# Annotated mutants of a minibinder against a DUF5615 domain

The target was a bacterial DUF5615 domain-containing protein.

Target sequence: MKLLIDENISPIVTEHLRSLGYDVKSIRECCKGYDDEKVVEIALHEERTIITYDLDFGDLYRNFGVSSIILRLRTRNPAIAVKYLVSYLLIMKEHQIDMKGKLAVVTEGKIRTIG

Starting binder sequence: QPNFSKEDIATAKRLAAEAEKEVGGPFGQNAERDNAFLKTFLDSAKEVAKKTGNKELLKILLDILYRMLMAQ

A model of the two together, with the target as the first chain:
């Protein structure tokens, strides 16, 4: 699974995902200040799943079919983001769930997938 | 569900306990401490994997950690 980490996601998330062996591109590292449409363009061209806090990606998914994981956590604590995001990615890997053409919403209690 | 070896589970538990002691408390109570916990565990796990020459060990130890954190 190839990932694209939105600029508002802490570098600790990127570091842990790379240490688990994911192919991760970080907007913070390459592309600071890119708007959401530019981020979507990269994701579609490189076939990456976007990871973001921004609910606006629900509309971008509907308009462009971009694969996205939206974090809807009660806190922006990066360690909590790592905990829930990584755990659900590991579950998806175990179950061979492909994010292509899907929107997922991660909360403290569950992941919801549309597509 | 992965079948982790008893040795790898014990190592992950030891590294988690050492990280908890170093940062001064358990995971889940304080944002700054939680971030330090994850960094400490990651750095320690990298060191163990490097010393053993086992390229898969880092991934295994992290997988065990996240499962332990979700079970809390």
């Amino acid at each position: 699974m190839k990932l694209l980490i939105d600029e508002n996601i802490s570098p600790i998330v990127t570091e842990h995902l790379r240490s688990l062996g994911y192919d991760v591109k970080s907007i913070r590292e390459c592309c600071k200040g890119y708007d959401d449409e530019k981020v979507v363009e990269i994701a579609l061209h490189e076939e990456r799943t976007i990871i973001t806090y921004d609910l606006d990606f629900g509309d971008l998914y509907r308009n462009f079919g971009v694969s996205s994981i939206i974090l809807r956590l009660r806190t922006r604590n990066p360690a909590i983001a790592v905990k829930y995001l990584v755990s659900y990615l590991l579950i998806m890997k175990e179950h061979q769930i492909d994010m292509k053409g899907k929107l997922a919403v991660v909360t403290e209690g569950k992941i919801r997938t549309i597509g | 569900q992965p079948n982790f070896s008893k040795e790898d589970i014990a190592t992950a538990k030891r590294l988690a306990a050492e990280a908890e002691k170093e940062v001064g408390g358990p995971f889940g109570q304080n944002a700054e401490r939680d971030n330090a916990f994850l960094k400490t565990f990651l750095d320690s796990a990298k060191e163990v994997a490097k010393k053993t020459g086992n390229k898969e060990l880092l991934k295994i130890l992290l997988d065990i950690l996240y499962r332990m954190l979700m079970a809390q």

All structures and effects described here are model predictions, and none has been tested experimentally.

## Helix 2 and its neighbors

The first mutant was Q1K/A31L. The binder's Q1 only grazed target E94, while A31, in helix 2, rested against target N77. Predicted binding was weaker than in the parent sequence, the best design so far, which was kept. K1 settled against E94 and L31 still touched N77, but binder N35 lost target P78 and binder L38 lost target I12. The larger leucine may have nudged helix 2 out of place, although its effect could not be separated from that of Q1K.

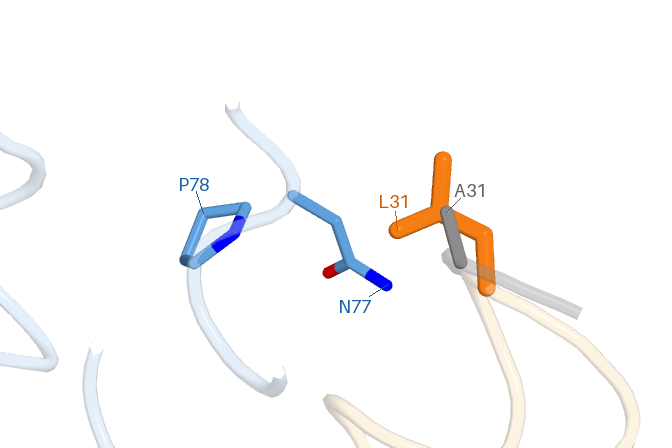
A31L is shown by target N77 and P78, with the old side chain gray, the new one orange and target residues blue. Dashes in these pictures mark polar contacts in a single prediction; the text counts only contacts that most of the models share.

L38F/M70F put aromatic rings on binder helices 2 and 3. L38 had nestled among target I12, H16, A79 and V82, and M70 had lain across target K83, Y84 and S87. Set against the parent sequence, the mutant was predicted to bind far worse and was dropped. It had no reliable placement on the target. Phenylalanine is hydrophobic like both old residues, but its rigid ring may not have fitted one or both sites.

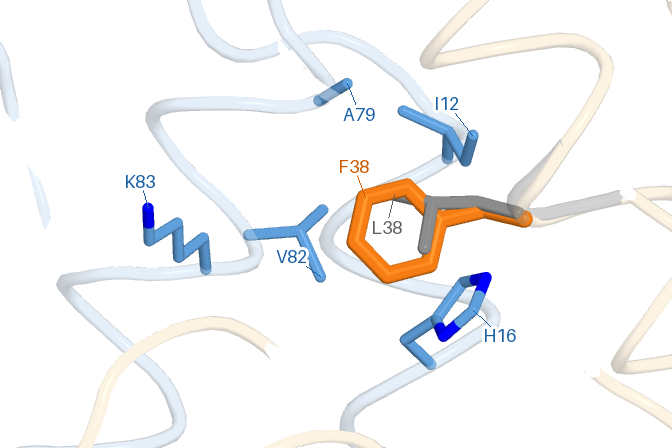
L38F is overlaid on the earlier pose, among target I12, H16, A79 and V82.

L38G/L62F removed the side chain from that same cluster and enlarged binder L62, which had touched target S19 and L20. These substitutions would probably compromise binding severely, and neither was kept. The model could not settle on a bound arrangement. Glycine could have left a cavity and loosened helix 2, while phenylalanine could have crowded helix 3.

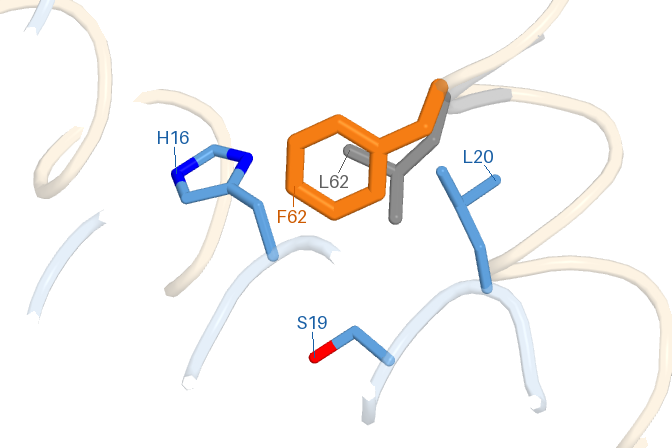
L62F is overlaid on the earlier pose, near target H16, S19 and L20.

E32D/K59R preserved the charge at both positions. Binder E32 had no lasting contact with the target, and K59 leaned on target L20. Predicted binding was stronger, and this mutant became the parent sequence. D32 still had no steady partner, R59 stayed on L20, and binder Y66 gained a contact with target K83. Arginine's longer, flat-ended side chain may have covered L20 better, but such small contact changes did not clearly explain the gain.

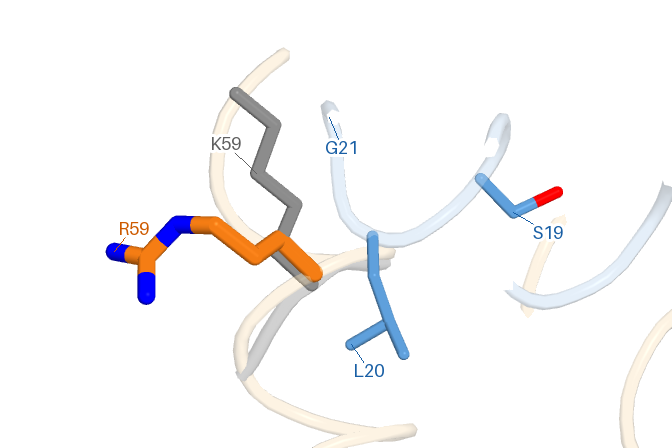
K59R is shown beside target S19, L20 and G21.

D34E/L42A altered helix 2 of the binder, where D34 hydrogen-bonded to target N77 and L42 lay against target E15 and H16. Compared with the parent sequence, its modelled binding was much poorer, and it was discarded. No dependable complex emerged. An extra methylene can move a carboxylate out of hydrogen-bonding position, and alanine lacks leucine's reach, so either substitution could have been responsible.

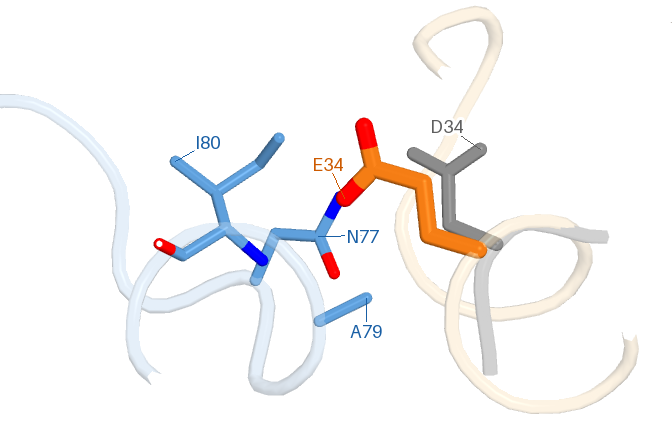
D34E is overlaid on the earlier pose, near target N77, A79 and I80.

A31M/R67P changed the alanine beside target N77 and the helix 3 arginine that formed a salt bridge with target E94. The pair would be expected to impair binding greatly, so the parent sequence stood. M31 reached target P78 as well as N77, but P67 had no steady partner. Binder P2 also lost E94, and binder D63 lost target L90. Proline cannot donate a backbone hydrogen bond, so it may have distorted the helix besides removing the salt bridge.

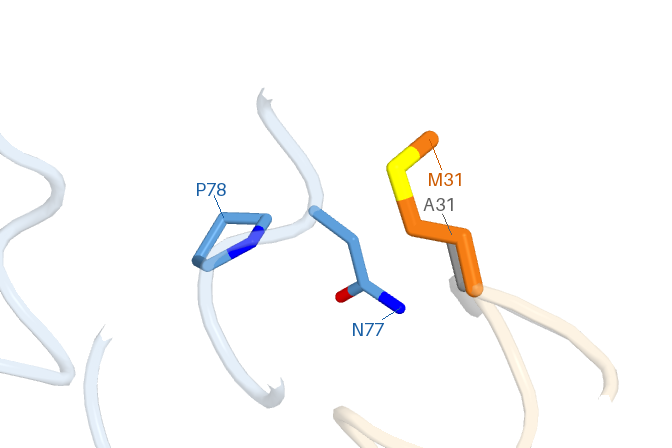
A31M is shown next to target N77 and P78.

F27Y/A31K added polar groups at the same end of the interface. Binder F27, in a loop, covered target A79, I80 and K83, and A31 touched target N77. Predicted binding was far weaker than in the parent sequence, and the mutant was set aside. Y27 hydrogen-bonded to the A79 backbone but gave up I80 and K83. K31 touched N77 and P78, while binder L58 lost target S19. The new bond apparently did not repay the lost packing, and a long residue at 31 may have added strain.

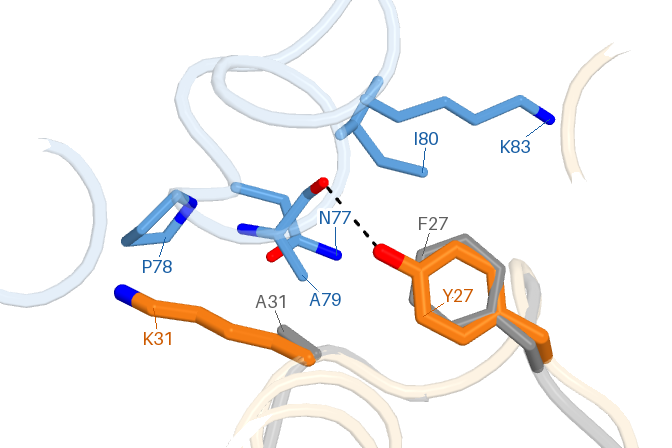
F27Y and A31K are shown with target N77, P78, A79, I80 and K83.

## Along helix 3

P2N/M70L replaced binder P2, which touched target E94, and M70, which spanned target K83, Y84 and S87. Against the parent sequence, computed binding was inferior, and the pair was not retained. N2 scarcely reached E94, and L70 kept Y84 and S87 but lost K83. Binder Y66 shifted, leaving K83 while gaining contact with target H16 and L90 and a backbone hydrogen bond to S87. Binder L58 lost target S19. The shorter, branched leucine may have changed how helix 3 was seated.

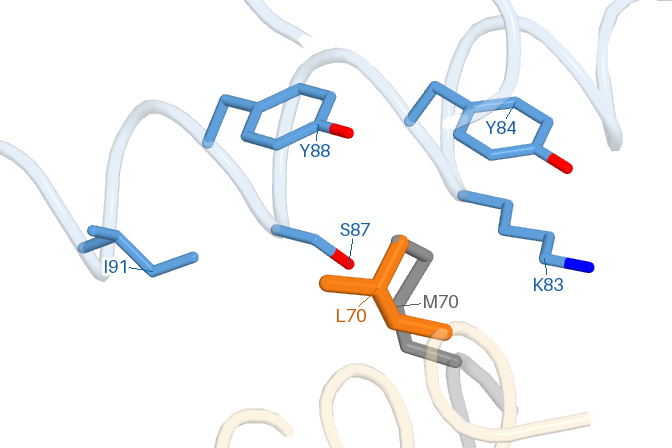
M70L is shown near target K83, Y84 and S87.

D63N/L69I neutralized binder D63, which touched target L90, and reshaped L69, which lay against target K83 and hydrogen-bonded to it through the backbone. Binding would probably suffer badly, and both substitutions were dropped. N63 kept L90 and I69 kept K83, though without the hydrogen bond. Farther away, binder N35 gained a hydrogen bond to target N77, but binder A31 lost N77 and F27 lost target I80 and K83. Isoleucine branches close to the backbone and may have shifted the helix, while the lost charge could also have mattered.

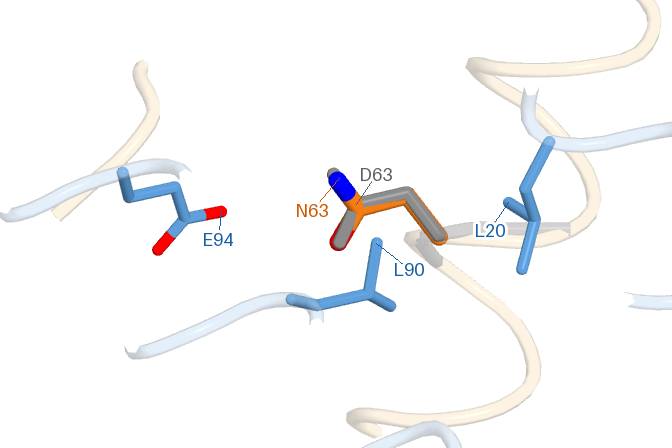
D63N is shown with target L20, L90 and E94.

R59K/L62W restored the original lysine at binder position 59, over target L20, and put tryptophan in place of L62, which touched target S19 and L20. Predicted binding was much weaker than in the parent sequence, which remained unchanged. The mutant could not be placed with confidence. Lysine had been compatible with the starting complex, so tryptophan was the likelier cause. Together with the L62F mutant, this suggested little room for a ring at 62.

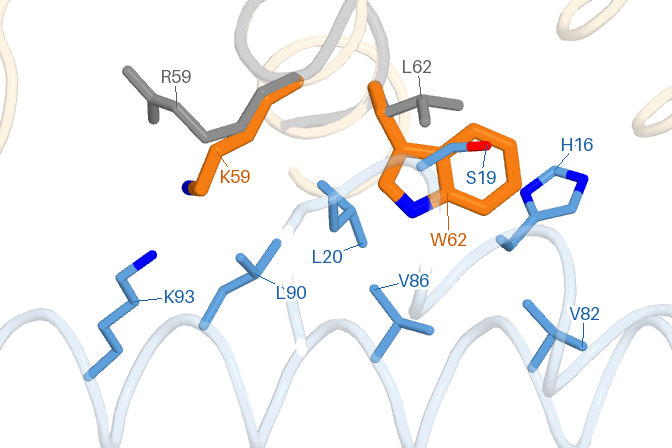
L62W and R59K are overlaid on the earlier pose, near target H16, S19, L20 and L90.

## The rims near target N77, K93 and E94

A31G/D63E removed the binder methyl group beside target N77 and lengthened the acid that touched target L90. Set against the parent sequence, this mutant was predicted to bind better and took its place. G31 made a backbone hydrogen bond to N77, while E63 kept L90 and formed a salt bridge with target K93. Binder P2, D34 and L38 lost their respective contacts with target E94, N77 and I12. Glycine plausibly let the backbone approach N77, and glutamate supplied the reach to K93, though their contributions were not separated.

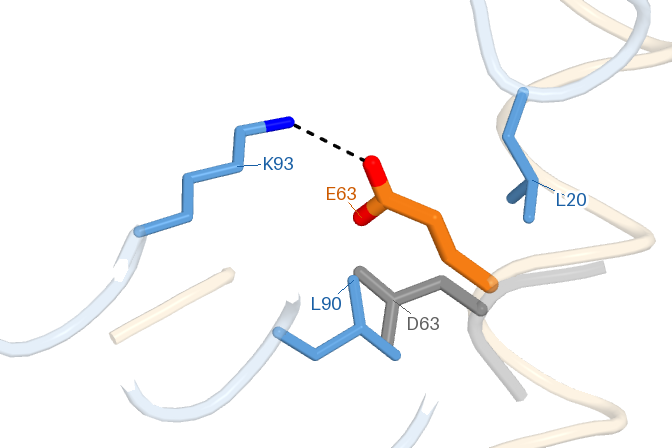
D63E is shown with target L20, L90 and K93.

D43K/R67Y reversed one charge and removed another. Binder D43 had no steady contact in the parent sequence, though it had been near target E15 in the starting design, and R67 formed a salt bridge with target E94. Binding would probably be improved, and both substitutions were carried forward. Y67 hydrogen-bonded to E94 and laid its ring against target L90, which binder M70 now touched too. Tyrosine thus seemed to suit a hydrophobic residue and its acidic neighbor at once. K43 had no steady partner but may have eased long-range repulsion from E15.

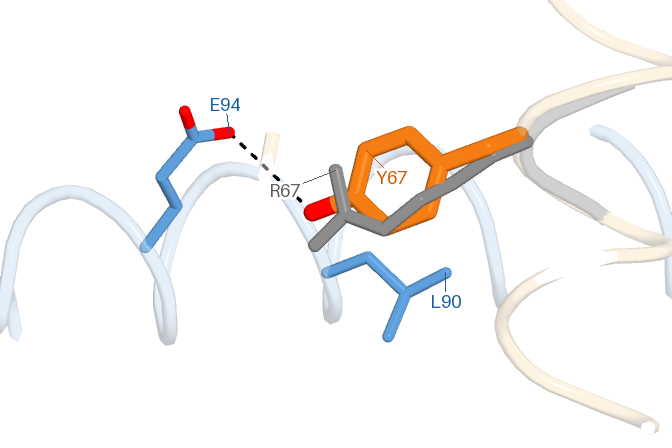
R67Y is shown beside target L90 and E94.

G31I/E63D changed the binder glycine bonded to target N77 and shortened the glutamate that met target L90 and K93. Predicted binding was far weaker than in the parent sequence, and neither substitution was adopted. No trustworthy pose was found. Aspartate had been tolerated earlier, although without the K93 salt bridge. Isoleucine may therefore have done more harm, consistent with the losses of every mutant carrying a large residue at 31.

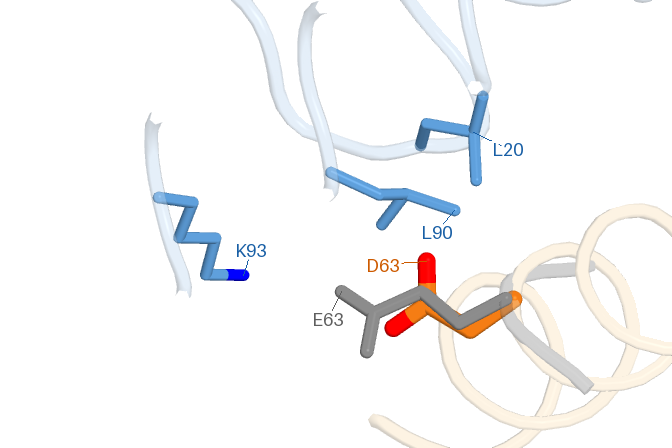
E63D is shown near target L20, L90 and K93.

N35Q/L69P lengthened binder N35, which hydrogen-bonded to the backbone of target A79, and replaced L69, which rested on target K83. Its computed binding fell well below that of the parent sequence, and it was discarded. Q35 touched target P78 but lost the hydrogen bond, and P69 made no lasting contact. Binder Y66 lost target L20, and M70 lost target S87 and L90. Glutamine was perhaps too long for the bond, and proline probably disturbed the end of helix 3.

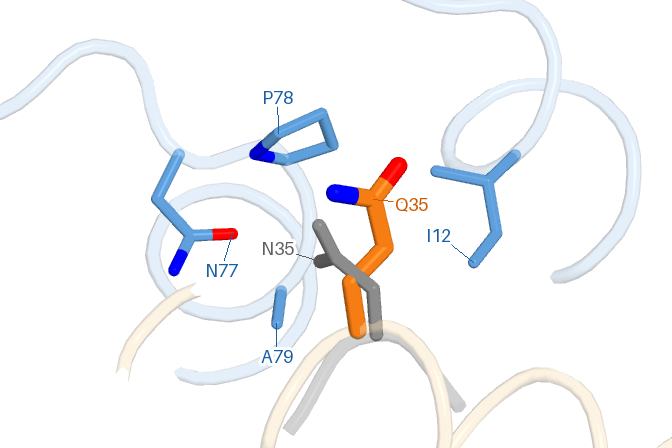
N35Q is shown with target I12, N77, P78 and A79.

E63F/L69V exchanged the binder acid by target L90 and K93 for a ring, and shortened the leucine against target K83. These substitutions would probably weaken binding sharply, so the parent sequence was kept. The bound position was too uncertain to read contacts from. Phenylalanine could not form the K93 salt bridge, and valine, like isoleucine before it, brought a branch close to the helix backbone at 69.

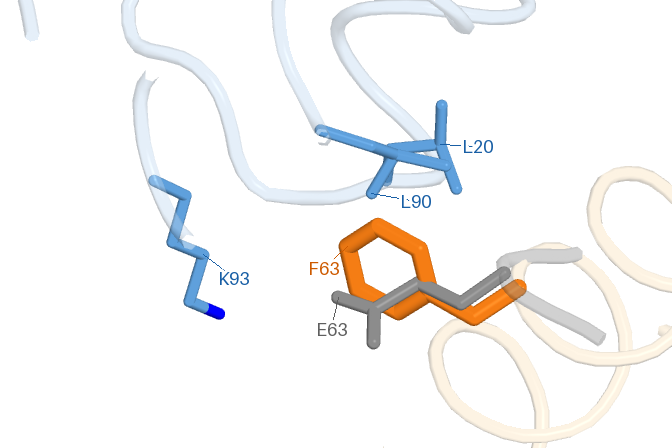
E63F is shown near target L20, L90 and K93.

## The face around target H16 and A79

L38F/E63L enlarged binder L38, now touching target H16 and A79, and removed the charge of E63, which met target L90 and K93. Predicted binding was much weaker than in the parent sequence, and the mutant was dropped. Again there was no convincing complex. L38F had now lost with two different partners, suggesting a tight site, but giving up the salt bridge could also have been costly.

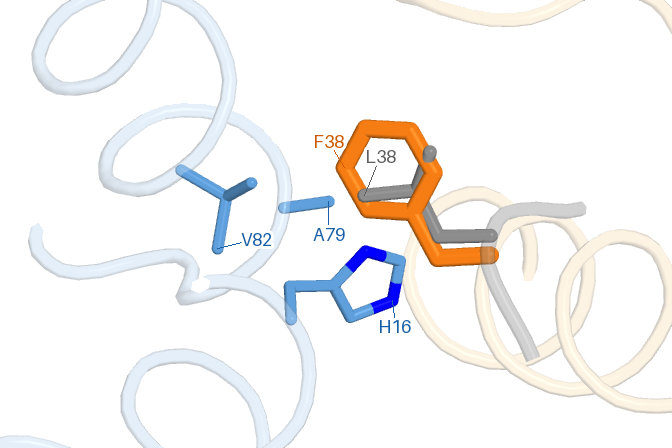
L38F is shown among target H16, A79 and V82.

D34L/N35Y made two adjacent binder residues more hydrophobic. D34 by now only brushed target A79 and I80, while N35 bonded to the A79 backbone. Compared with the parent sequence, modelled binding was poorer, and the pair was not kept. L34 touched target A79, I80 and K83, and Y35 touched target I12, P78 and A79. However, the hydrogen bonds from position 35 to A79 and from binder G31 to target N77 disappeared, and binder F27 lost A79 and K83. The new packing seemed to displace existing interactions.

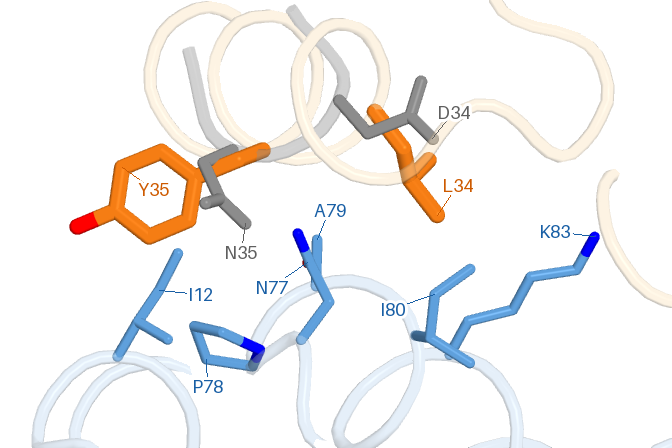
N35Y and D34L are shown with target I12, N77, P78, A79, I80 and K83.

L42V/Y66F trimmed two binder side chains. L42 touched target E15 and H16, while Y66 hydrogen-bonded to H16 and lay among target L20, V82, K83 and V86. Binding would be expected to suffer greatly, and the parent sequence stayed. The model gave no secure placement. Phenylalanine lacks the hydroxyl that probably anchored the ring to H16, and valine has less reach than leucine, so support may have been lost on both sides of that histidine.

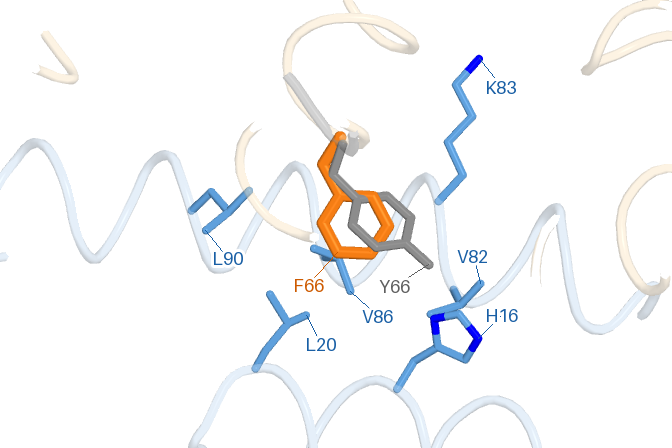
Y66F is overlaid on the earlier pose, among target H16, L20, V82, K83 and V86.

L42Y/R59D enlarged the binder leucine against target E15 and H16 and reversed the charge of R59, which rested on target L20 near the like-charged K93. Predicted binding was far weaker than in the parent sequence, and neither substitution was retained. The pose was again unresolved. Aspartate might have complemented K93, but it has little carbon chain to cover L20. Mutants with smaller and larger residues at 42 had now all lost, hinting at a need for leucine's shape.

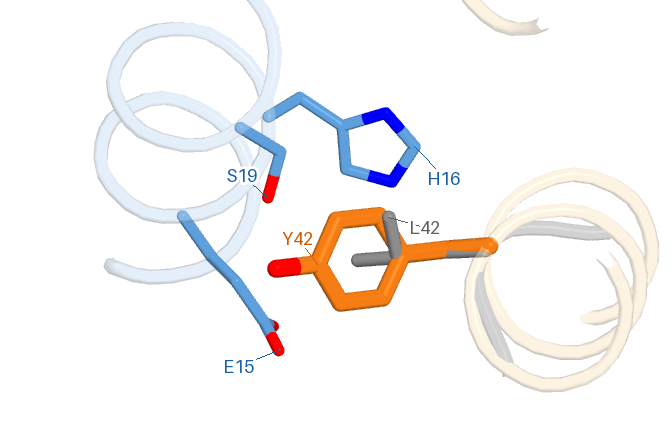
L42Y is overlaid on the earlier pose, near target E15, H16 and S19.

## The whole interface

The best design came from the D43K/R67Y mutant and carried A31G/E32D/D43K/K59R/D63E/R67Y relative to the start. It was predicted to bind far better than the starting binder, with a confidently modelled interface.

Final binder sequence: QPNFSKEDIATAKRLAAEAEKEVGGPFGQNGDRDNAFLKTFLKSAKEVAKKTGNKELLRILLEILYYMLMAQ

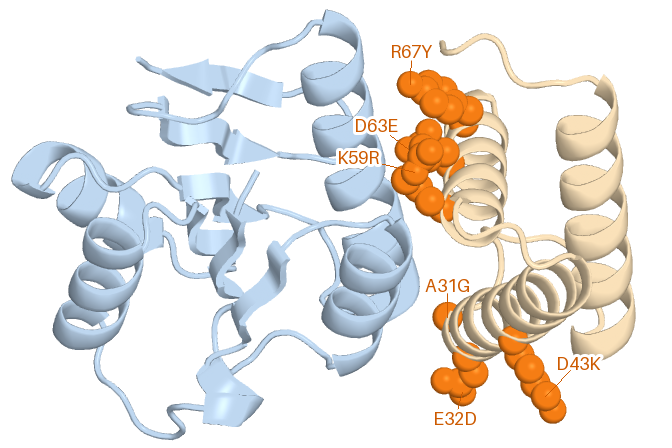
The final complex is shown with the target pale blue, the binder pale orange and the side chains that differ from the start as orange spheres.

Because substitutions came in pairs, preferences at single positions remain inferences. In the center, the predictions favored binder leucines at 38, 42 and 62 against target A79, H16, E15, S19 and L20, with Y66 providing both a hydrophobic ring and a hydrogen bond to H16. Binder F27, L69 and M70 completed the packing around target A79, K83, S87 and L90.

At the rims, the predictions favored polar groups of the right length. Glycine at binder position 31 and asparagine at 35 bonded to target N77 and the A79 backbone. Glutamate at 63 and tyrosine at 67 covered target L90 while reaching K93 and E94. Arginine at 59 lay over target L20, and binder K46 paired with target E15.

The predictions argued against bulk at binder position 31, rings or smaller residues in place of the central leucines, proline in helix 3, branching near the backbone at 69, and loss of the acid at 63. They favored added hydrophobic contact when the neighboring polar interactions were preserved.